# Fitting an antibody to the helices of YloU

Look first at one arginine. It sits on a helix of our target, the alkaline shock family protein YloU from Actinomycetes, a few residues from an alanine and a leucine, so that a positive charge lies right beside a greasy patch. Our binder is an antibody Fv, with a heavy chain, HC, and a light chain, LC.

Here is the target, possibly one domain of the full protein: MTSAATELAGVTARPEATELPGATTIDERVVRRIAARAATEVAGVEPDVRVRAEVVGTGATLHVRLPVRYPSPVARVTDACRAHLIARTEALTGLTVPRVDIEVSAMVPEPPERRVR

Here is the starting design: VH: QVQLKQSGPGLVQPSQSLSITCTVSGFSLSDYEMHWVRQSPGKGLEWLGVILEIDYALYNTPFTSRLSINKDNSKSQVFFKMNSLQSNDTAIYYCAREVLGHGIYFDYWGQGTLVTVSA VL: DILLTQSPVILSVSPGERVSFSCRASQSIYSSLHWYQQRTNGSPRLLIKYANQLESGIPSRFSGSGSGTDFTLSINSVESEDIADYYCQQSYRAPLTFGAGTKLELK

The predicted pose of the binder on its target:
């Protein structure tokens, strides 16, 4: 039985059978690591980012637990993070990312800084 | 000064393997994504894959089964290995550095390695 | 895969002339389009990033414009050192793809 392999040639593990065109078996761990790193590149995001990814067909949904630096504007940080995560993930994997759900997991205070005053 | 220096040109027999080393200087390899791109008369410039700063590789689909990209951060080296070469794999092979931050474009390129696969 | 179509294949100009290079994407790539110069026997050199952002160290006679599917690279006064092949590259979605190039030559 060879029907499942025809359109997924050259890609690693994939759904069996002749399912929908464009089905992909990109390892969700890869998507998760790409997205987590991308989130840390956004200003106002603290390092302990956690991501869960669900890959269905050619699409990915990201669920992000995002620690944000206090007092950064949360809406601005999360909007920037969503945009960057979508762009980075699509650019590297070729998947579409129709949804990114962001939960702010913490508001991390900025460390004290020396001031001249 | 950023430099990407590739191992020299190669003549490869059909069905054999190609290995190229890209040695970098002027930056830390642990901070940058490194890509491989080839340029051939038939296909022009063609993206082959990337080794991420987290030491994980992604490949363009046609090459997934025969291409391996690895690195050694302590030696500042990226390793490109491609198996089962055929005549249409004759090309100049480049390593290229992805910029930091947003976007995937390449600010520095190696000098290129001409690989000829005999017919 | 996102196809980038560059036109024309060859541009022949005199020094001092303004020249424009076209790159068209098979689908919207927003502004995720970058331009490279490649001189004979050289490696690609980044000129323009994100359609219109000039890379540091690139002469100001180079500029880029466009978004969506239609993009233009311009040189407002061609110099002899600009004789090269010019390529566009998209980074909107993997696999990353390049146009076939436009050759700039002097008359």
């Amino acid at each position: 039985m060879t029907s499942a392999a025809t359109e997924l040639a050259g890609v690693t593990a994939r759904p069996e059978a002749t399912e929908l065109p464009g089905a992909t078996t990109i390892d969700e761990r890869v998507v998760r690591r790409i997205a987590a790193r991308a989130a840390t590149e956004v200003a106002g995001v603290e390092p302990d980012v956690r991501v869960r990814a669900e890959v269905v067909g050619t699409g990915a949904t990201l669920h992000v637990r995002l620690p944000v630096r206090y007092p950064s504007p949360v809406a601005r940080v999360t909007d920037a993070c969503r945009a960057h995560l979508i762009a980075r993930t699509e650019a590297l994997t070729g998947l579409t990312v129709p949804r990114v759900d962001i939960e702010v997991s913490a508001m991390v205070p900025e460390p004290p800084e020396r001031r001249v005053r | 000064q950023v430099q990407l220096k590739q191992s020299g040109p190669g003549l490869v027999q059909p069905s054999q393997s190609l290995s190229i080393t890209c040695t970098v200087s002027g930056f830390s390899l642990s901070d940058y994504e490194m890509h491989w791109v080839r340029q051939s008369p038939g296909k022009g410039l063609e993206w082959l894959g990337v080794i991420l700063e987290i030491d994980y590789a992604l490949y363009n689909t046609p090459f997934t089964s025969r291409l391996s990209i690895n690195k050694d951060n302590s030696k500042s080296q990226v390793f490109f290995k491609m198996n089962s070469l055929q005549s249409n794999d004759t090309a100049i092979y480049y390593c290229a550095r992805e910029v930091l931050g947003h976007g995937i474009y390449f600010d520095y390129w190696g000098q290129g390695t001409l690989v000829t696969v005999s017919a | 895969d996102i196809l980038l179509t560059q036109s024309p294949v060859i541009l022949s100009v005199s020094p001092g002339e303004r020249v424009s290079f076209s790159c068209r994407a098979s689908q919207s790539i927003y502004s995720s389009l970058h331009w490279y110069q490649q001189r004979t026997n050289g490696s690609p050199r980044l000129l323009i990033k994100y359609a219109n952002q000039l890379e540091s160290g690139i002469p100001s006679r180079f500029s880029g414009s466009g978004s969506g599917t239609d993009f233009t690279l311009s040189i407002n006064s061609v110099e002899s050192e600009d004789i090269a092949d010019y390529y566009c590259q998209q980074s909107y979605r993997a696999p990353l793809t390049f146009g076939a190039g436009t050759k700039l030559e002097l008359k």

Every structure and outcome here is computed by a structure prediction model, with no assay behind it. Numbering is sequential along each chain and follows no antibody scheme.

That arginine is target Arg88, and at the start it forms salt bridges with HC Glu33 and Glu98. HC Ile104 rests on target Ala91 and Leu92, while LC Arg93 pairs with target Glu90. CDR-H2 reaches another helical stretch, covering target Val30, Arg33, Ile34 and Arg37. At each step, a script swaps one or more residues in the running best.

## HC Gly101Asp

We change HC Gly101 to aspartate, in CDR-H3, and the predicted outcome is a large decline in binding. The glycine only grazes target Glu41 and His84. With aspartate, the model cannot place the antibody confidently, so we have no new contacts to read. An acid near Glu41 may be repelled, or the loop may need glycine's small size and flexibility.

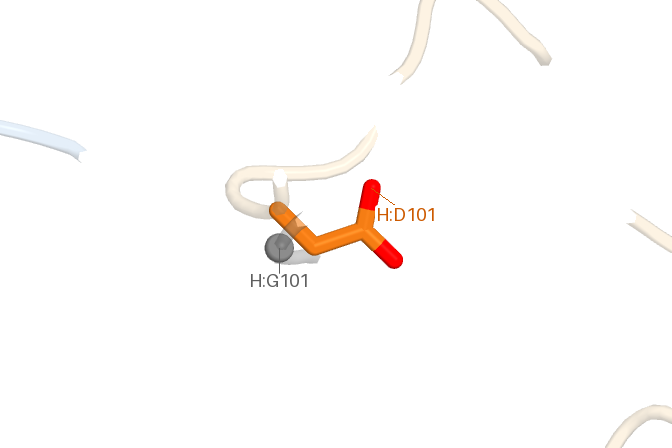
HC Gly101Asp in the close-up colours of gray for old, orange for new and blue for target, although no target residue is near enough to draw. In every panel, a dashed line is a polar contact in that particular model; the description keeps to bonds found in a majority of the models.

## LC Ser91Tyr

Basically, LC Ser91Tyr pushes predicted binding far downward. This CDR-L3 serine just brushes target Ala91, and the tyrosine variant has no reliable pose. A light contact need not mean spare room: the ring may be too big for this spot.

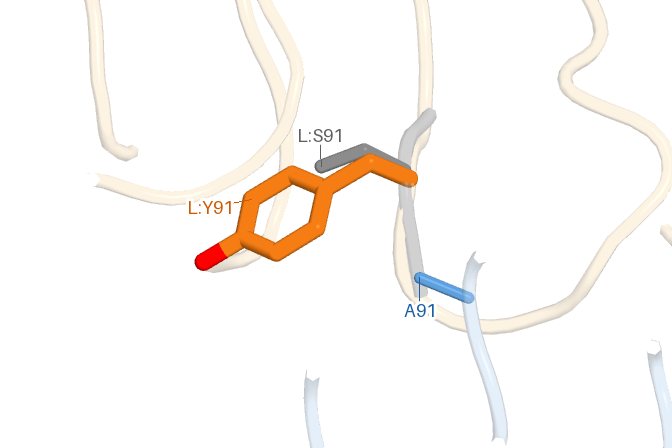
LC Ser91Tyr laid onto the earlier pose, beside target Ala91.

## HC Gly101Glu

Next is HC Gly101Glu, and the prediction is a large loss of affinity. The glycine's faint contact with target Glu41 and His84 again gives way to an uncertain complex. A longer acid does no better, and both charge and crowding remain possible reasons.

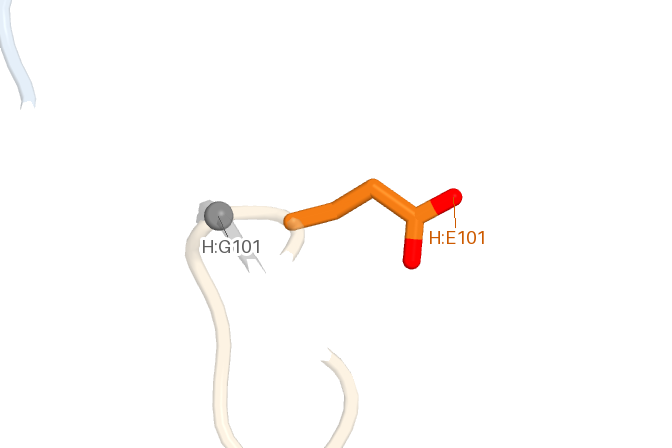
HC Gly101Glu laid onto the earlier pose, with no target residue close enough to show.

## HC His102Gly

The HC His102Gly variant is a weaker predicted binder than the running best. This CDR-H3 histidine lies against target His84 and hydrogen-bonds to it. Glycine has no side chain to offer, and the model loses confidence in the pose. I infer that the histidine helps seat the loop.

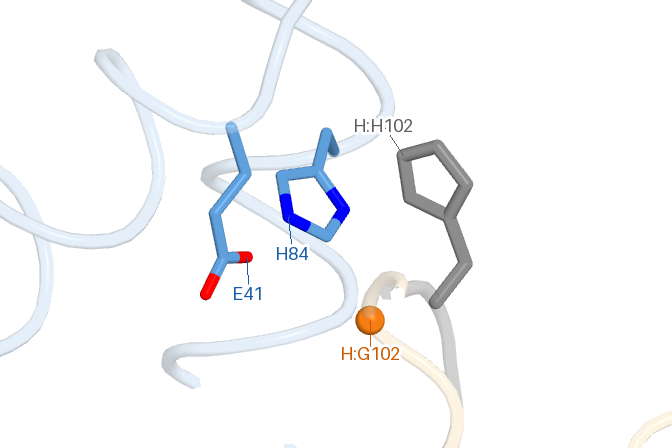
HC His102Gly laid onto the earlier pose, with target Glu41 and His84.

## HC Glu98Asn, LC Arg93Gly and LC Ala94Tyr

In the modelled complex, HC Glu98Asn, LC Arg93Gly and LC Ala94Tyr together reduce affinity sharply. Beforehand, HC Glu98 pairs with target Arg88, and LC Arg93 pairs with target Glu90 while lying on target Gly94. LC Ala94 makes a backbone hydrogen bond with target Ala91 and touches target Leu92. Afterwards there is no dependable pose. We remove charges and add bulk at once, so we cannot blame any one swap.

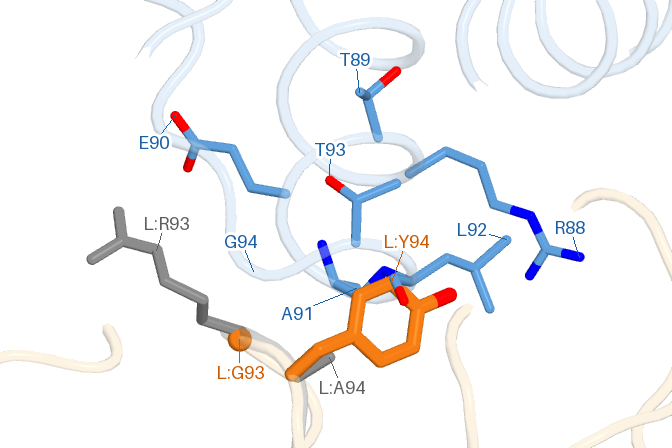
LC Ala94Tyr and Arg93Gly laid onto the earlier pose, along target Arg88 through Gly94.

## HC Gly101Tyr

For HC Gly101Tyr, the model expects binding to fall steeply. Where glycine skims target Glu41 and His84, tyrosine leaves the placement unresolved. Tyrosine is neutral, so repulsion cannot explain all three replacements. More likely this position lacks room, or needs a backbone shape that glycine adopts most easily.

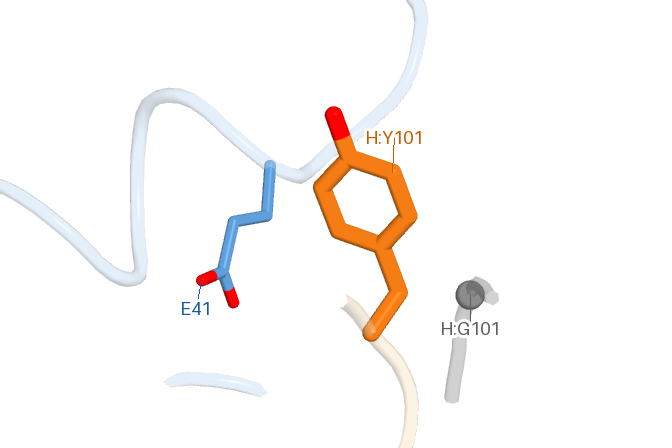
HC Gly101Tyr with target Glu41.

## LC Ala94Gly

Now we make LC Ala94Gly, and the predicted outcome is an improvement. The alanine's contact with target Leu92 goes, and the pose shifts. Glycine keeps the backbone hydrogen bond to target Ala91 and adds one to target Glu90. Helix ends expose backbone carbonyls, and losing a methyl group may let CDR-L3 settle against them. This becomes the running best.

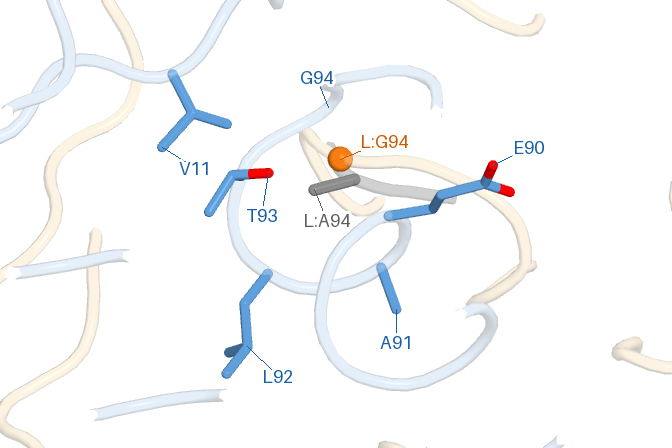
LC Ala94Gly with target Val11 and Glu90 through Gly94.

## LC Arg93Ser

LC Arg93Ser sends predicted binding downward. Arginine forms a salt bridge with target Glu90 and lies across target Gly94, whereas serine scarcely reaches those residues or target Ala91. Both length and positive charge appear useful here, so we keep arginine.

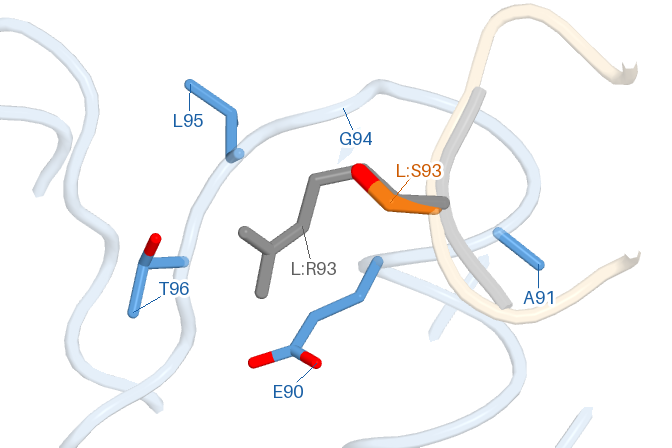
LC Arg93Ser with target Glu90, Ala91, Gly94, Leu95 and Thr96.

## HC Ile104Leu

For HC Ile104Leu, the forecast is a large loss of affinity. This CDR-H3 isoleucine sits on target Ala91 and Leu92, and leucine yields no trustworthy pose. The two are isomers, both greasy, so I suspect shape: isoleucine branches at the beta carbon, leucine one carbon farther out.

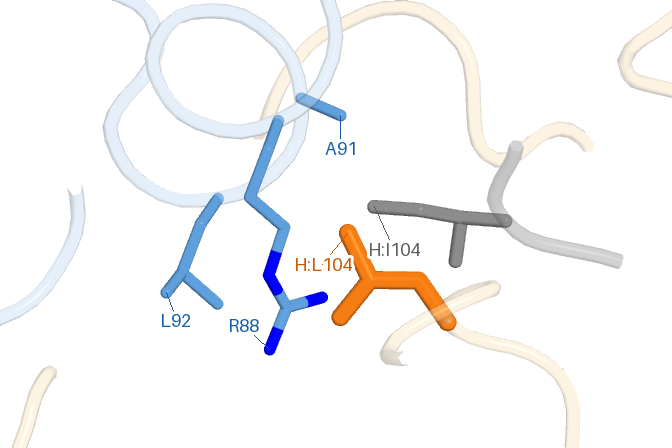
HC Ile104Leu with target Arg88, Ala91 and Leu92.

## LC Pro95Val

The LC Pro95Val variant is predicted to bind far more weakly than the running best. In the current pose, the proline meets target Gly10 and Val11, near the N terminus. With valine the model settles on no clear arrangement. Proline restricts the backbone, and may hold CDR-L3 in the shape that its neighbours need.

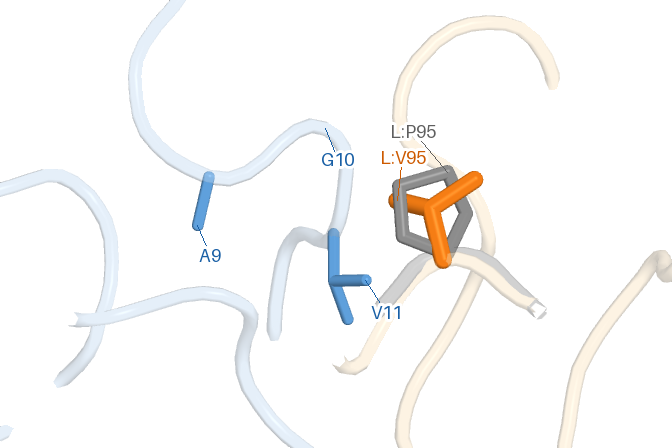
LC Pro95Val laid onto the earlier pose, with target Ala9, Gly10 and Val11.

## HC Tyr56Leu, LC Gly94Asn and LC Pro95Val

Combining HC Tyr56Leu, LC Gly94Asn and LC Pro95Val greatly reduces computed affinity. In the running best, HC Tyr56 leans on target Pro15 and Val30, LC Gly94 bonds to the backbone of target Glu90 and Ala91, and LC Pro95 touches target Gly10 and Val11. The variant cannot be positioned with confidence. Since Pro95Val alone causes a large predicted drop, we learn little about the other two swaps.

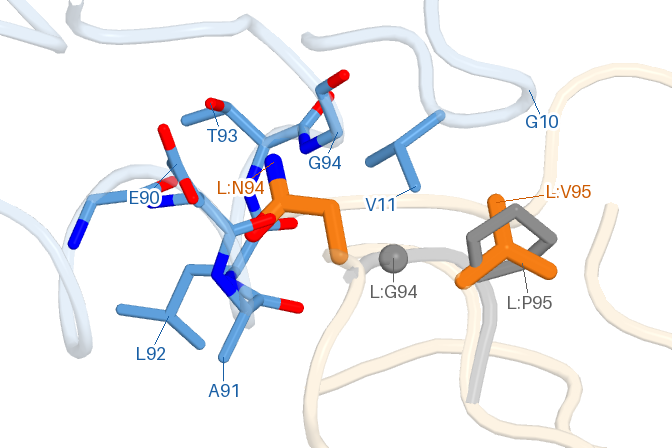
LC Gly94Asn and Pro95Val laid onto the earlier pose, with target Gly10, Val11 and Thr89 through Gly94.

## HC Tyr56Asp

With HC Tyr56Asp, the model expects binding to rise. This CDR-H2 position gives up target Pro15, keeps target Val30, and gains salt bridges with target Arg29 and Arg33. Those arginines are about one helical turn apart, on the same face, and a carboxylate plausibly suits them better than a ring does. We carry the aspartate forward.

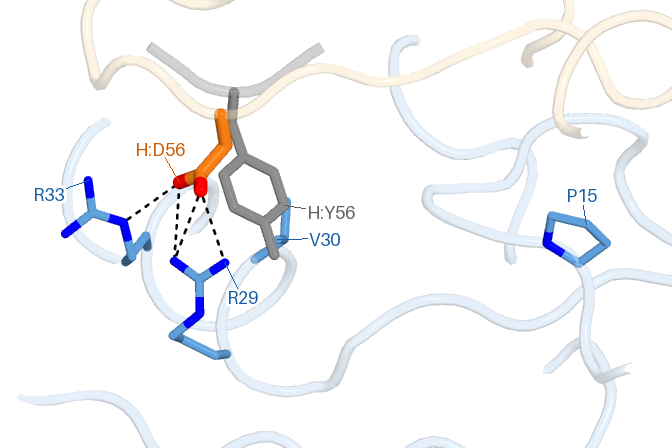
HC Tyr56Asp with target Pro15, Arg29, Val30 and Arg33.

## HC Ile54Phe

We turn to HC Ile54Phe, also in CDR-H2, and predicted binding improves. Isoleucine rests on target Arg33, with a backbone hydrogen bond to it. The pose shifts and that bond goes, but phenylalanine covers both Arg33 and target Ile34. An arginine has a greasy stem, and the broader ring seems to use it together with the neighbouring isoleucine. Phenylalanine joins the running best.

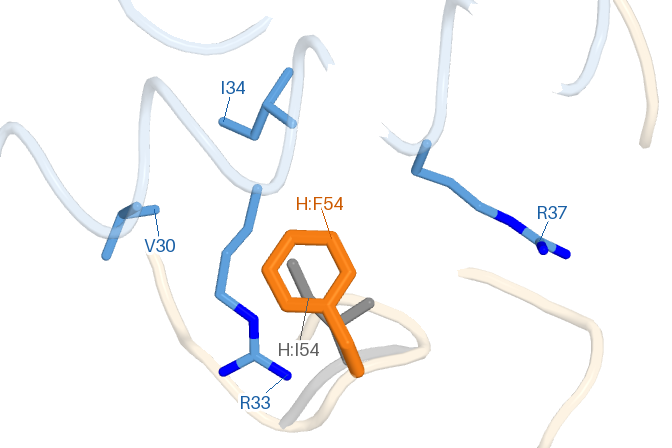
HC Ile54Phe with target Val30, Arg33, Ile34 and Arg37.

## HC Phe54Asp

Basically, HC Phe54Asp drives predicted binding far downward. Aspartate stays against target Arg33 and even forms a salt bridge with it, but loses target Ile34. As the pose moves, HC Leu58 picks up target Thr93 and HC Leu52 lets go of target Leu92. The new charge pair apparently cannot repay the lost hydrophobic contact. Notice how the same acid fares at HC 54 and HC 56, beside the same arginine.

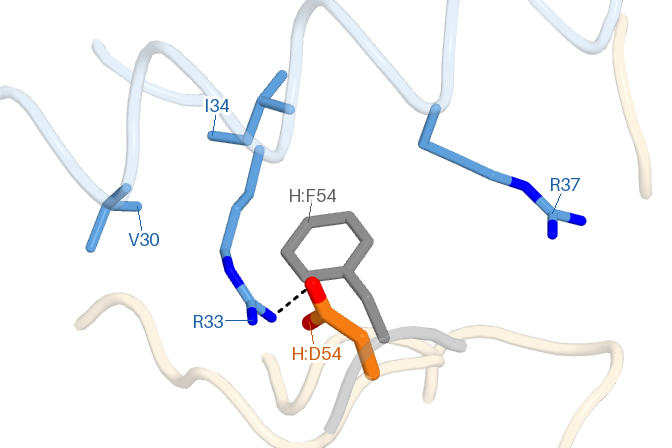
HC Phe54Asp with target Val30, Arg33, Ile34 and Arg37.

## HC Glu98Asn, HC Ile104Val and LC Ser91Asp

Here we have HC Glu98Asn, HC Ile104Val and LC Ser91Asp, and the prediction is a gain of affinity. HC Asn98 trades the salt bridge with target Arg88 for a hydrogen bond. HC Val104, beta-branched like isoleucine, stays on target Ala91 and Leu92. LC Asp91, like serine, only brushes target Ala91.

The pose shifts too. HC Glu33 gains contact with target Leu92, and the backbones of HC Gly101 and His102 form hydrogen bonds with target Glu41 and Arg88, respectively. Meanwhile HC Leu52 leaves target Leu92, and HC His102 stops resting on target His84. A reseated CDR-H3 may explain the gain, but no swap is isolated, so none gets individual credit. All three go forward.

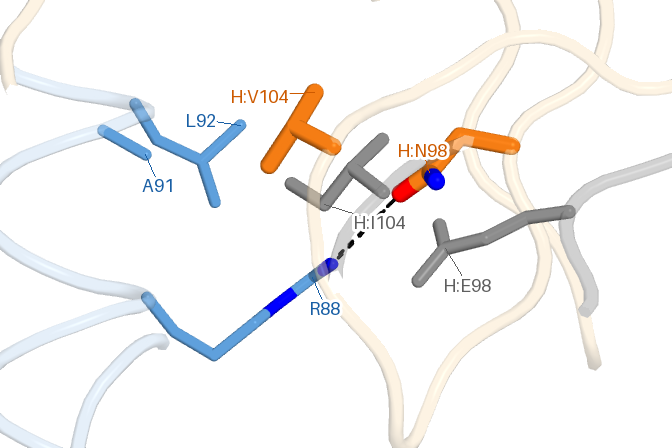
HC Ile104Val and Glu98Asn with target Arg88, Ala91 and Leu92.

## HC Ser30Thr

The HC Ser30Thr variant is about level with the running best in predicted binding. This CDR-H1 serine has no consistent target contact, and threonine, in a shifted pose, only grazes target Arg37. The position seems peripheral, and serine stays.

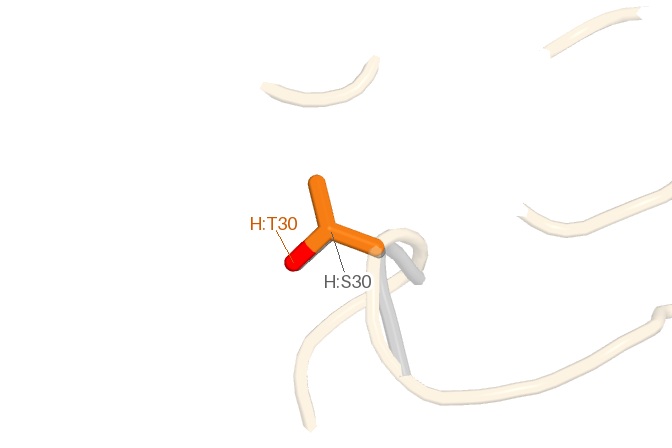
HC Ser30Thr, with the old binder laid onto the new pose and no target residue near enough to draw.

## The resulting design

The overall best carries HC Ile54Phe, Tyr56Asp, Glu98Asn and Ile104Val, with LC Ser91Asp and Ala94Gly. It is predicted to bind far better than the start, with a confidently modelled interface.

Here is its sequence: VH: QVQLKQSGPGLVQPSQSLSITCTVSGFSLSDYEMHWVRQSPGKGLEWLGVILEFDDALYNTPFTSRLSINKDNSKSQVFFKMNSLQSNDTAIYYCARNVLGHGVYFDYWGQGTLVTVSA VL: DILLTQSPVILSVSPGERVSFSCRASQSIYSSLHWYQQRTNGSPRLLIKYANQLESGIPSRFSGSGSGTDFTLSINSVESEDIADYYCQQDYRGPLTFGAGTKLELK

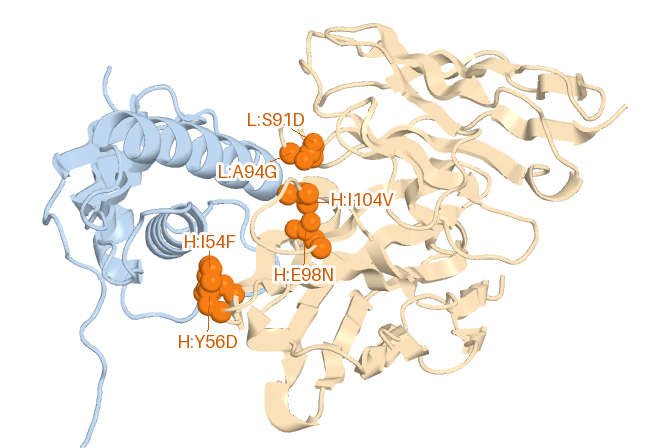
The whole final complex, with the target pale blue, the binder pale orange and the side chains that differ from the start as orange spheres.

## What this target wants

Along the helix carrying target Arg29 and Arg33, the predictions favor an acid at HC 56 and an aromatic ring at HC 54. HC Leu52 and Leu58 extend the greasy cover over target Ile34, Val30 and Leu92, and HC Glu53 lies on target Arg37.

Around target Arg88, the favored design has a salt bridge from HC Glu33 and hydrogen bonds from HC Asn98 and the HC His102 backbone. Target Ala91 and Leu92 appear to prefer a beta-branched hydrophobic residue at HC 104. At the helix end, the predictions favor LC Arg93 for target Glu90, glycine at LC 94 for backbone bonding, and proline at LC 95.

They disfavor replacing HC Gly101, stripping the side chain from HC His102, and placing tyrosine at LC 91 or leucine at HC 104. They also disfavor aspartate at HC 54, even with an arginine there to meet it.